# Side-chain replacements in a minibinder against a Xanthomonadaceae N-acetyltransferase domain

The target was an N-acetyltransferase domain-containing protein from Xanthomonadaceae, possibly a single domain of the full protein.

Target sequence: MKMQLVTRATAIRGAVDLALRPEQPADIAWLQALYASTRSDELAPVPWPEASKRAFLQQQFALQRAHYQQHFEGGDFLIVQAKDLRIGRLYLHRAATQHTLVDISLLPDWRGQGIGSQLLAYAQAMAREAGCGLSLHVLHSNPAAQRLYVRHGFVTGMSNQTHLQMHWHFPEHRS

The starting design was a 65-residue helical minibinder: MTKKQLIETVRIVPKFTMELLQKFGYEPSEDTFEFILAENFIVKQGEDEEEVKKLQKEILKELKK

This is the structural model for those sequences.
Amino acid sequence: MKMQLVTRATAIRGAVDLALRPEQPADIAWLQALYASTRSDELAPVPWPEASKRAFLQQQFALQRAHYQQHFEGGDFLIVQAKDLRIGRLYLHRAATQHTLVDISLLPDWRGQGIGSQLLAYAQAMAREAGCGLSLHVLHSNPAAQRLYVRHGFVTGMSNQTHLQMHWHFPEHRS
Amino acid sequence: MTKKQLIETVRIVPKFTMELLQKFGYEPSEDTFEFILAENFIVKQGEDEEEVKKLQKEILKELKK
């Protein structure tokens, strides 16, 4: 049986009412700006002209996009909207045996409002409905995201030089 | 850029690609690291090839410890 892809907008009620919809080619420039908002501070010490930093981040976004598309073919690559404004993205790969939260990010002005928790709960609900767990990888250098995942019941798994793998499974109904 | 700035920058810039490749358990080869440094410093920035390769060797040696 094929996993169902998100093909229409999906509403999420909560502290902020959200809509999730598939990304489209017209979203790519906006997604690049979202990516830059998450990574540009790391380039502050680099003594390159601003145009060179911008070009570098554009290249890195393109590499990330190609990498995600290659490794998570058929994934839900979703734009997160609030009141018709694009505010973030949620990339979820729904495999029958284990779902993967590929990427979750928000524009700076939309962070710290419980939206990350709403999106994570959505991904967990999708995994629960499918009868499987949910895995992700988080940078060792991102303790805020790690704390968020722990609060949502994720436990640590294997780690490598840059990332910690984390896993979640819905509670079993039988003993 | 100064030699000190180059030493610092070669430890920042490759992280973007290396983190991407390692995110889901993949371990990039030394050839991949060499390519990342050459592309971003020699080709795009015109830094001295011998100096970049020297720093590459030093970083790879550290990573094997």
């Amino acid at each position: 049986m094929k996993m169902q892809l998100v093909t229409r907008a999906t509403a999420i009620r909560g502290a902020v009412d959200l809509a999730l919809r598939p990304e489209q080619p017209a979203d790519i420039a906006w997604l690049q700006a979202l990516y830059a908002s998450t990574r540009s501070d790391e380039l502050a010490p680099v003594p390159w002209p601003e145009a060179s930093k911008r070009a570098f981040l554009q290249q890195q976004f393109a590499l990330q996009r190609a990498h995600y598309q290659q490794h998570f073919e058929g994934g839900d690559f979703l734009i997160v909207q609030a009141k018709d404004l694009r505010i973030g993205r949620l990339y979820l790969h729904r495999a029958a045996t284990q779902h993967t939260l590929v990427d979750i990010s928000l524009l700076p002005d939309w962070r710290g409002q419980g939206i990350g928790s709403q999106l994570l709960a959505y991904a967990q609900a999708m995994a629960r409905e499918a009868g499987c767990g949910l895995s992700l990888h988080v940078l060792h250098s991102n303790p805020a995201a790690q704390r968020l995942y722990v609060r949502h019941g994720f436990v640590t798994g294997m780690s490598n030089q840059t990332h910690l793998q984390m896993h979640w499974h819905f509670p079993e109904h039988r003993s | 850029m100064t030699k000190k700035q180059l030493i610092e920058t070669v430890r920042i810039v490759p992280k973007f690609t290396m983190e991407l490749l390692q995110k889901f358990g993949y371990e990039p080869s030394e050839d991949t690291f060499e390519f990342i440094l050459a592309e971003n410093f020699i080709v795009k920035q015109g830094e001295d090839e011998e100096e970049v390769k020297k720093l590459q060797k030093e970083i790879l040696k550290e990573l094997k410890k």

The site ran from the target's helical Arg39 and its Pro45–Trp48 loop, along the helix bearing Phe56, Leu63, His67 and Tyr68, to strand and loop residues including Val102, His137 and Asn160–His163. The binder covered it mainly with its first helix, supported by its second.

All structures and binding effects described here were computed, and none was measured. Each candidate was built on, and compared with, the best design up to that point, called the template.

## Gln5→Glu

On this prediction, Gln5→Glu would strengthen binding, and the candidate became the template. Both side chains, early in the binder's first helix, packed against target Pro47, so the local contact did not explain the gain. Farther away, binder Glu34 and Leu37 reached target Leu63 and Glu34 hydrogen-bonded to target His67, while binder Thr17 lost its hydrogen bonds to target Gln60.

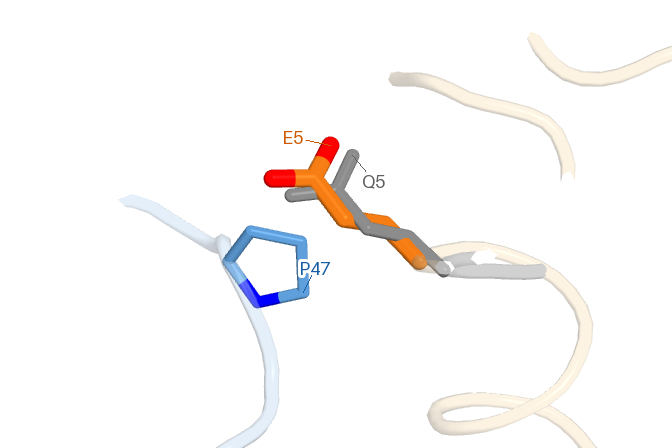
Gln5→Glu beside target Pro47, with the old side chain gray, the new one orange and target residues blue. These views use one predicted model apiece and draw its polar contacts as dashes; the text goes by what most predictions agree on, which may be fewer bonds.

## Glu19→Ser + Lys23→Phe

With Glu19→Ser + Lys23→Phe, the binder was expected to bind far less tightly. In the template's first helix, Glu19 formed a salt bridge with target Arg39, and Lys23 hydrogen-bonded to target Tyr68 and the backbone of Val102. The candidate could not be placed reliably, and the pair alone could not show which replacement was responsible.

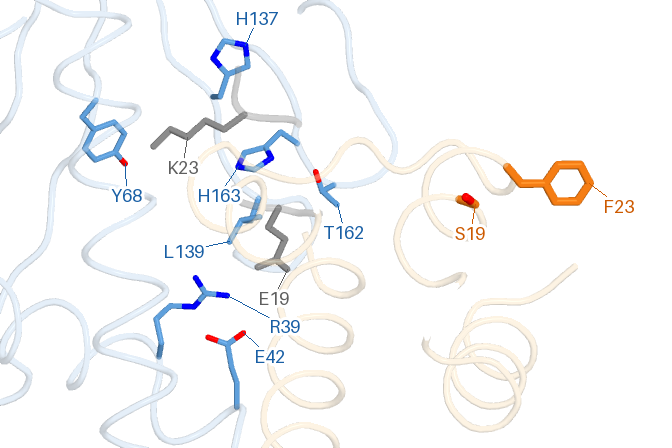
Glu19→Ser + Lys23→Phe laid onto the template's pose, near target Arg39, Glu42, Tyr68 and His163.

## Lys23→Phe

According to the prediction, the Lys23→Phe variant bound worse than the template. The ring lay against target Tyr68, Phe72, His137 and His163, but could not make lysine's hydrogen bonds. The added packing apparently did not compensate here, and binder Glu34 and Leu37 also lost their contacts with target Leu63.

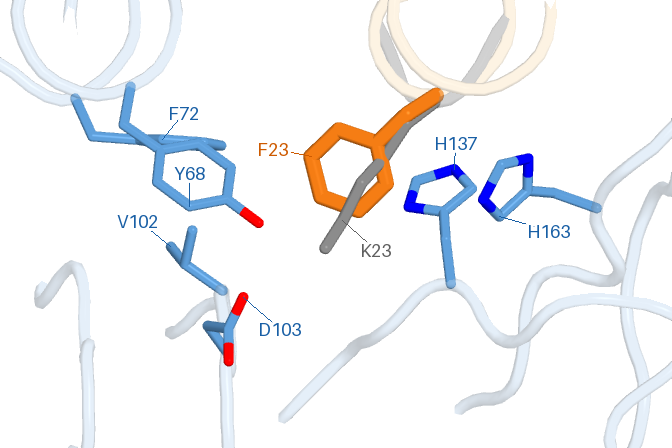
Lys23→Phe among target Tyr68, Phe72, Val102, His137 and His163.

## Glu19→Ser

Glu19→Ser left the design a far weaker binder in the model. Glutamate had paired with target Arg39 and packed against Leu139 and Thr162, whereas the short, neutral serine only grazed Arg39, Thr162 and His163. The salt bridge and reach seemed to outweigh any repulsion from nearby target Glu42.

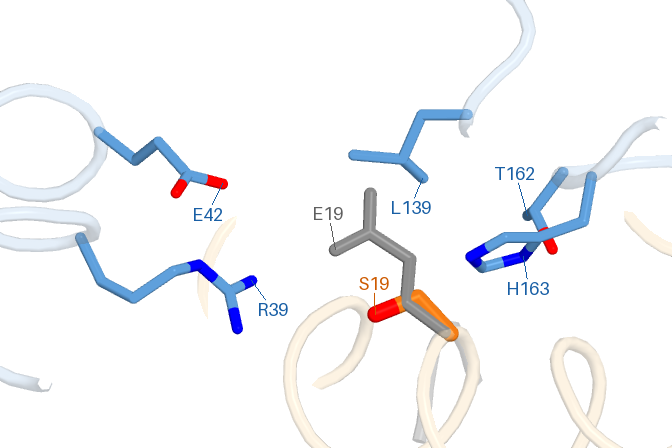
Glu19→Ser near target Arg39, Glu42, Leu139 and Thr162.

## Tyr26→Ile

On this prediction, Tyr26→Ile would weaken binding. From the loop after the binder's first helix, tyrosine had packed against and hydrogen-bonded to target His71. Isoleucine, shorter and nonpolar, merely brushed target His67. Binder Glu34 also lost its hold on target Leu63 and His67, so the cost may not have been purely local.

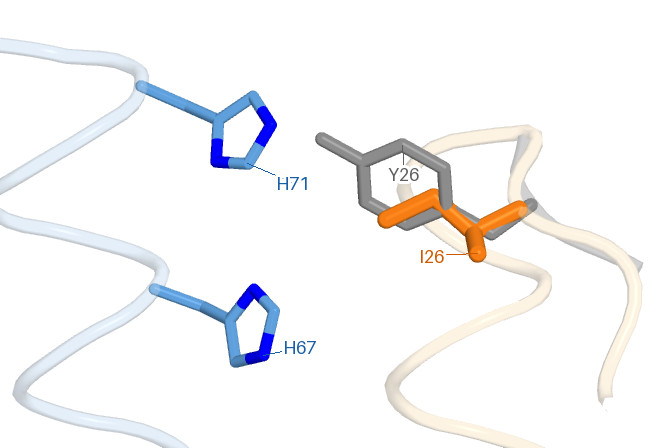
Tyr26→Ile beside target His67 and His71.

## Thr17→Ala + Tyr26→Ile

With Thr17→Ala + Tyr26→Ile, the binder was expected to bind more tightly, and both replacements entered the template. Ile26 again gave up target His71, while Ala17, like the template's threonine, scarcely reached target Gln60. Since Tyr26→Ile alone had fared worse, the benefit pointed to Ala17, at least alongside Ile26. The contacts offered no explanation, though alanine generally suits a helix better than threonine.

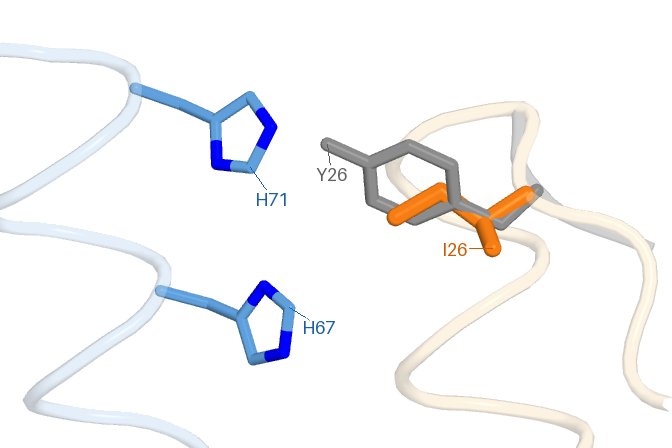
The Tyr26→Ile replacement of this pair, beside target His67 and His71.

## Glu5→Tyr

According to the prediction, the Glu5→Tyr variant bound far worse than the template. Glutamate had rested against target Pro47, and with tyrosine no dependable binding mode emerged. Aromatic rings often stack well on proline, but this position may have been unable to accommodate the bulk.

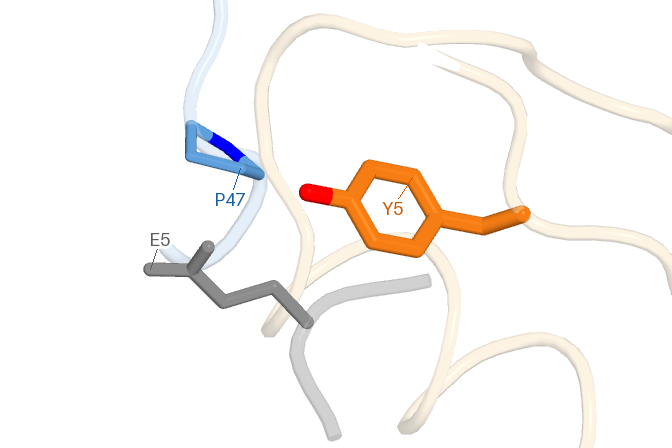
Glu5→Tyr laid onto the template's pose, beside target Pro47.

## Val13→Ala + Lys23→Phe

Val13→Ala + Lys23→Phe left the design a far weaker predicted binder, with an uncertain placement. Val13, in the binder's first helix, had packed against target Trp48 and Phe56. The pair trimmed that hydrophobic side chain and removed the Lys23 hydrogen-bond donor at once, so the loss could not be assigned to either.

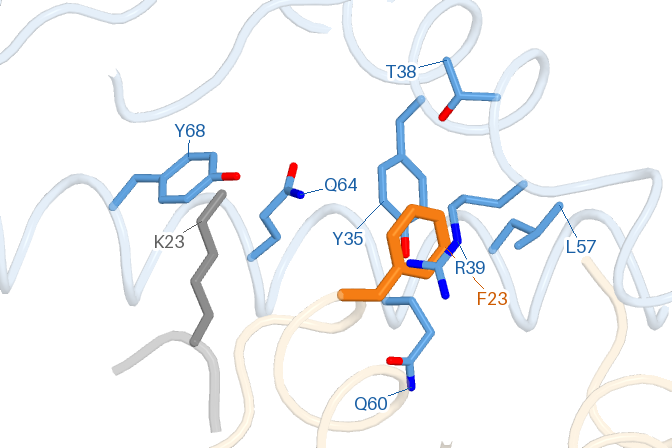
Lys23→Phe from this pair, laid onto the template's pose, with target Tyr35, Arg39, Gln60, Gln64 and Tyr68.

## Lys23→Phe

On this prediction, Lys23→Phe would make binding far weaker in the template carrying Ala17 and Ile26. Lysine had bonded to target Tyr68 and Val102, and without it the binder found no convincing position. This replacement was therefore enough for a large loss here, even with Val13 intact.

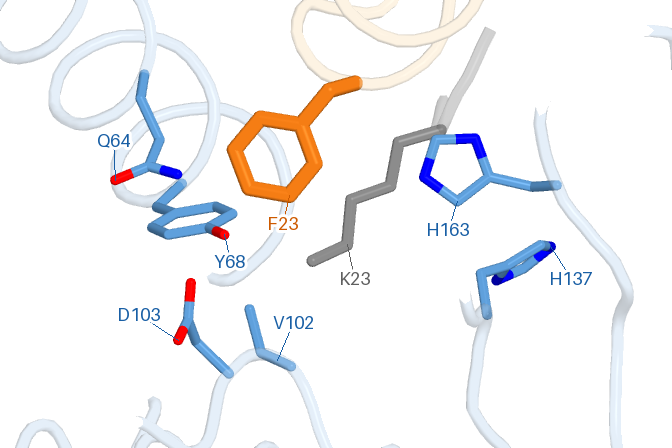
Lys23→Phe laid onto the template's pose, near target Tyr68, Val102, His137 and His163.

## Glu19→Ser

With Glu19→Ser in this newer template, the binder was expected to bind less tightly. Serine now hydrogen-bonded to target Arg39 and packed against Thr162, which may explain why the loss was milder than before. It still lacked glutamate's charge and its contact with target Leu139.

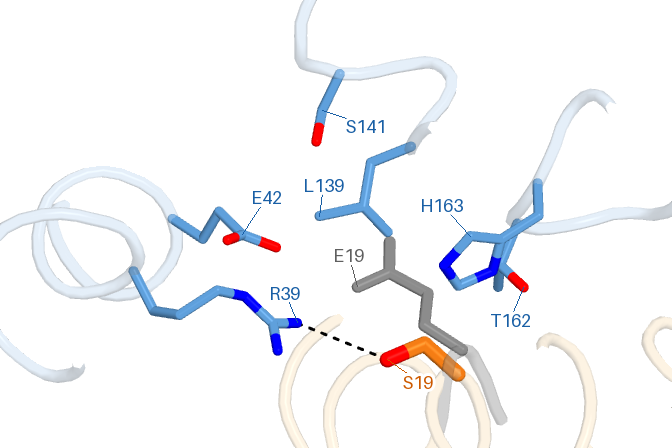
Glu19→Ser near target Arg39, Glu42, Leu139 and Thr162.

## Phe41→Thr

According to the prediction, the Phe41→Thr variant bound far worse than the template. From the binder's second helix, the ring had covered target Trp48, Ser52, Ala55 and Phe56. The small, polar threonine retained only Trp48, probably leaving much of this hydrophobic patch unfilled.

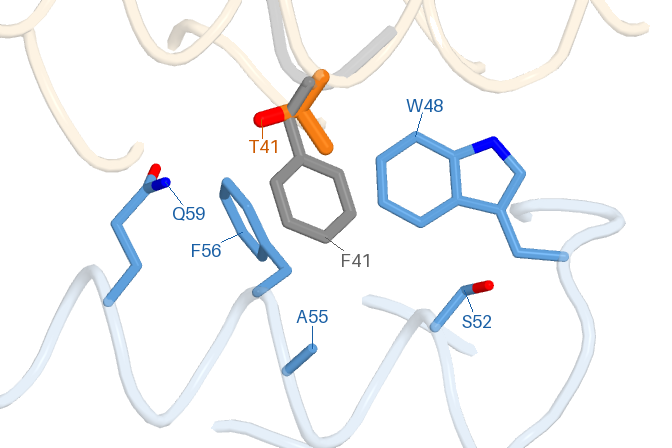
Phe41→Thr facing target Trp48, Ser52, Ala55 and Phe56.

## Pro14→Ala

Pro14→Ala left the design a stronger predicted binder, and it became the template. Neither residue made lasting contact with the target. Proline interrupts a helix's backbone hydrogen bonding, so alanine may have let the first helix settle better. Elsewhere, binder Met18 and Lys64 gained contacts with target Gln161, while binder Leu37 left target Gln59 and binder Phe41 left target Ser52.

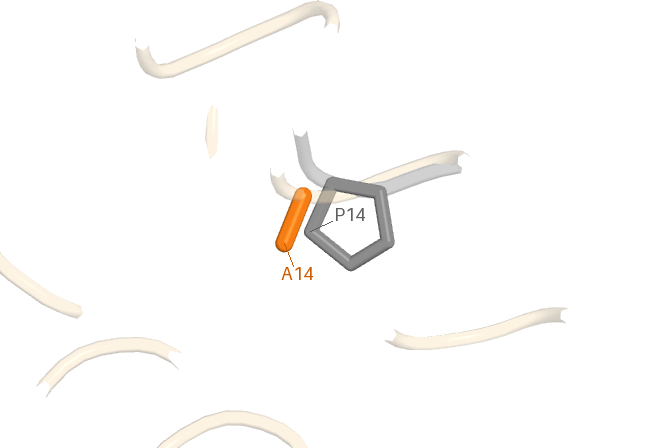
Pro14→Ala, with no target residue near enough to be drawn.

## Leu20→Met

On this prediction, Leu20→Met would make little difference to binding, and the template was retained. Methionine packed from the first helix against target Leu63, Gln64 and His67, just as leucine had. A flexible hydrophobic chain of similar size appeared able to do the same job.

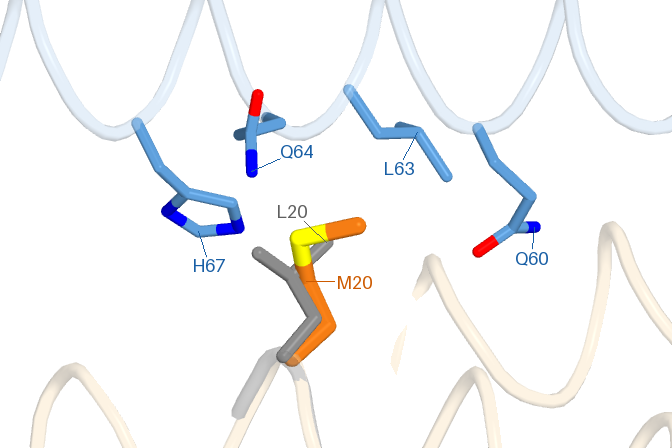
Leu20→Met against target Leu63, Gln64 and His67.

## Val13→Ala + Lys23→Phe

With Val13→Ala + Lys23→Phe in the Ala14 template, the binder was expected to bind about as tightly, and neither replacement was kept. Ala13 held target Phe56 but lost Trp48, which binder Ile42 now touched. Phe23 exchanged lysine's hydrogen bonds for broader packing against target Tyr68, Phe72, Val102, His137 and His163.

This pair had been predicted to bind far worse when Pro14 was present. A more regular helix may have let the ring's packing compensate, although the contacts did not establish that.

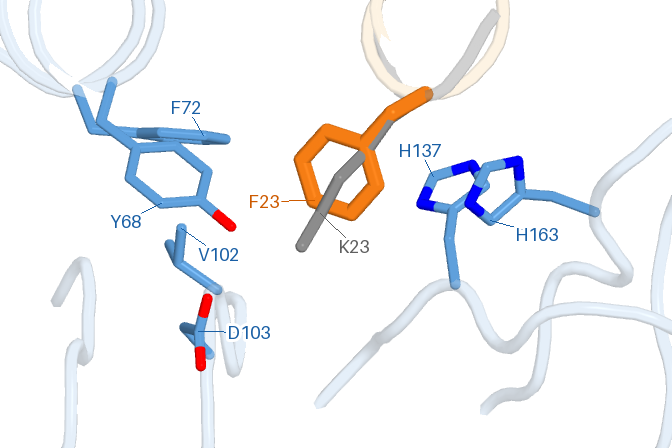
Lys23→Phe from this pair, among target Tyr68, Phe72, Val102, His137 and His163.

## Phe41→Leu

According to the prediction, the Phe41→Leu variant bound far worse than the template. Where phenylalanine had spanned target Trp48, Ala55 and Phe56, leucine made only glancing contact with Trp48. Taken with the threonine result, this suggested that the patch needed a ring's reach and flat face as well as hydrophobicity.

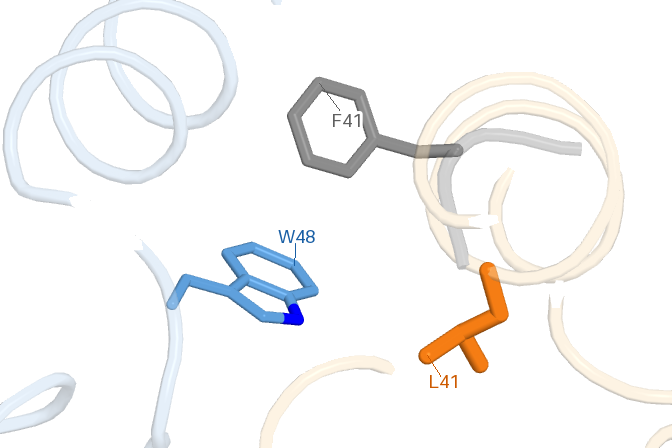
Phe41→Leu beside target Trp48, with the earlier binder laid onto the new pose.

## Phe16→Met

Phe16→Met left the design a far weaker binder in the model. Phe16, midway along the first helix, had nestled among target Arg39, Glu42, Leu43, Phe56, Leu57 and Gln60. Methionine kept Arg39, Leu43 and Phe56 but lost the rest, probably being too slender to fill the pocket. Binder Phe33 and Glu34 also lost contact with target Leu63.

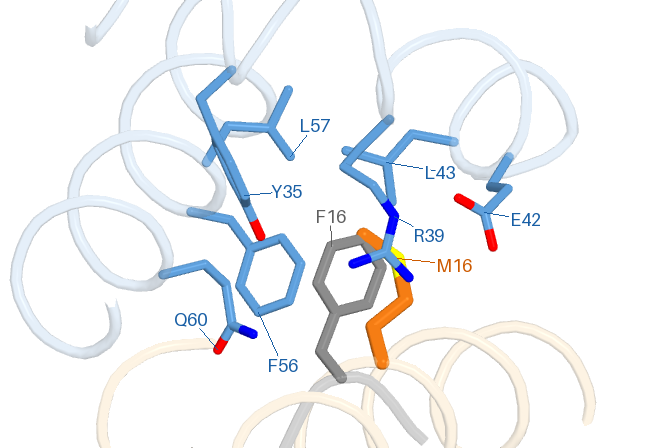
Phe16→Met among target Arg39, Glu42, Leu43, Phe56, Leu57 and Gln60.

## Glu34→Asp

On this prediction, Glu34→Asp would leave binding about the same, so the template stood. The shorter acid in the binder's second helix kept the hydrogen bond to target His67 but no longer packed against Leu63 or His67. That packing apparently contributed little.

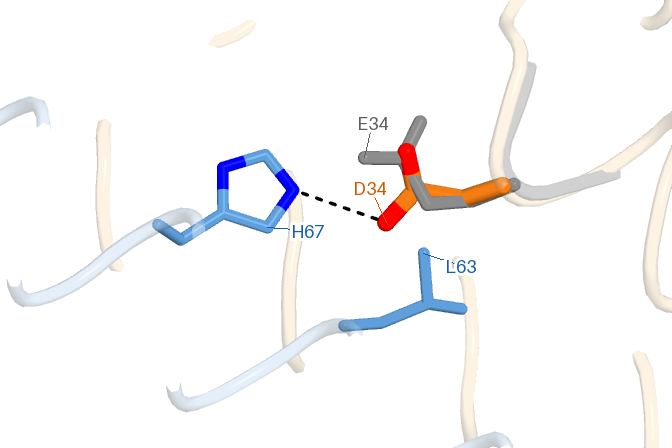
Glu34→Asp beside target Leu63 and His67.

## Leu20→Ile

With Leu20→Ile, the binder was expected to bind roughly as tightly, and leucine stayed. Isoleucine kept target Leu63 and His67 but lost Gln64. As with methionine, the position seemed to accept a different shape of medium-sized hydrophobic side chain.

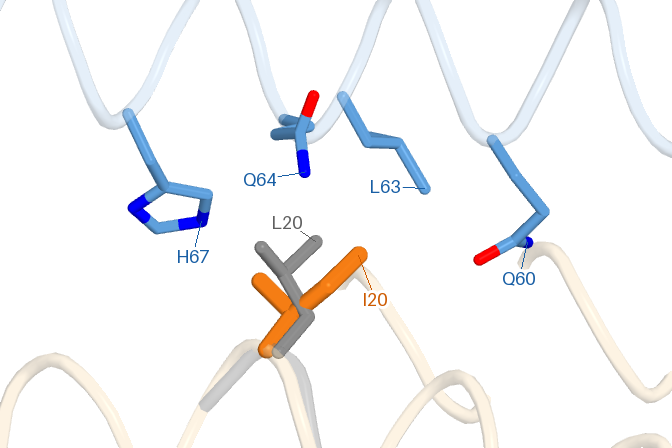
Leu20→Ile near target Leu63, Gln64 and His67.

## The resulting design and what the target wants

The best design carried Gln5→Glu + Pro14→Ala + Thr17→Ala + Tyr26→Ile. It was predicted to bind far better than the starting design, with a confidently modelled interface.

Final sequence: MTKKELIETVRIVAKFAMELLQKFGIEPSEDTFEFILAENFIVKQGEDEEEVKKLQKEILKELKK

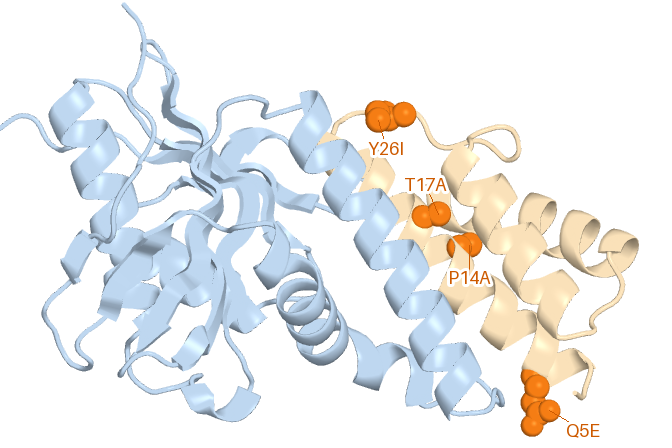
The final complex, with the target pale blue, the binder pale orange and side chains that differ from the start as orange spheres.

The predictions favored aromatic anchors: binder Phe16 in the pocket lined by target Leu43, Phe56 and Leu57, and binder Phe41 across target Trp48, Ala55 and Phe56. They also favored a long acid at binder position 19, facing target Arg39. Lysine was the safer choice at binder position 23, bonding to target Tyr68 and Val102, since phenylalanine there broke even only alongside Ala13 and Ala14.

Binder position 20 accepted leucine, methionine or isoleucine against target Leu63 and His67, and position 34 accepted either acid opposite His67. Alanine was favored at binder position 14 and, together with Ile26, at position 17, perhaps by supporting the first helix. Glutamate did best at position 5.

The predictions argued against shrinking either aromatic anchor, trading Glu19 for serine, placing tyrosine at position 5, or introducing Ile26 without Ala17.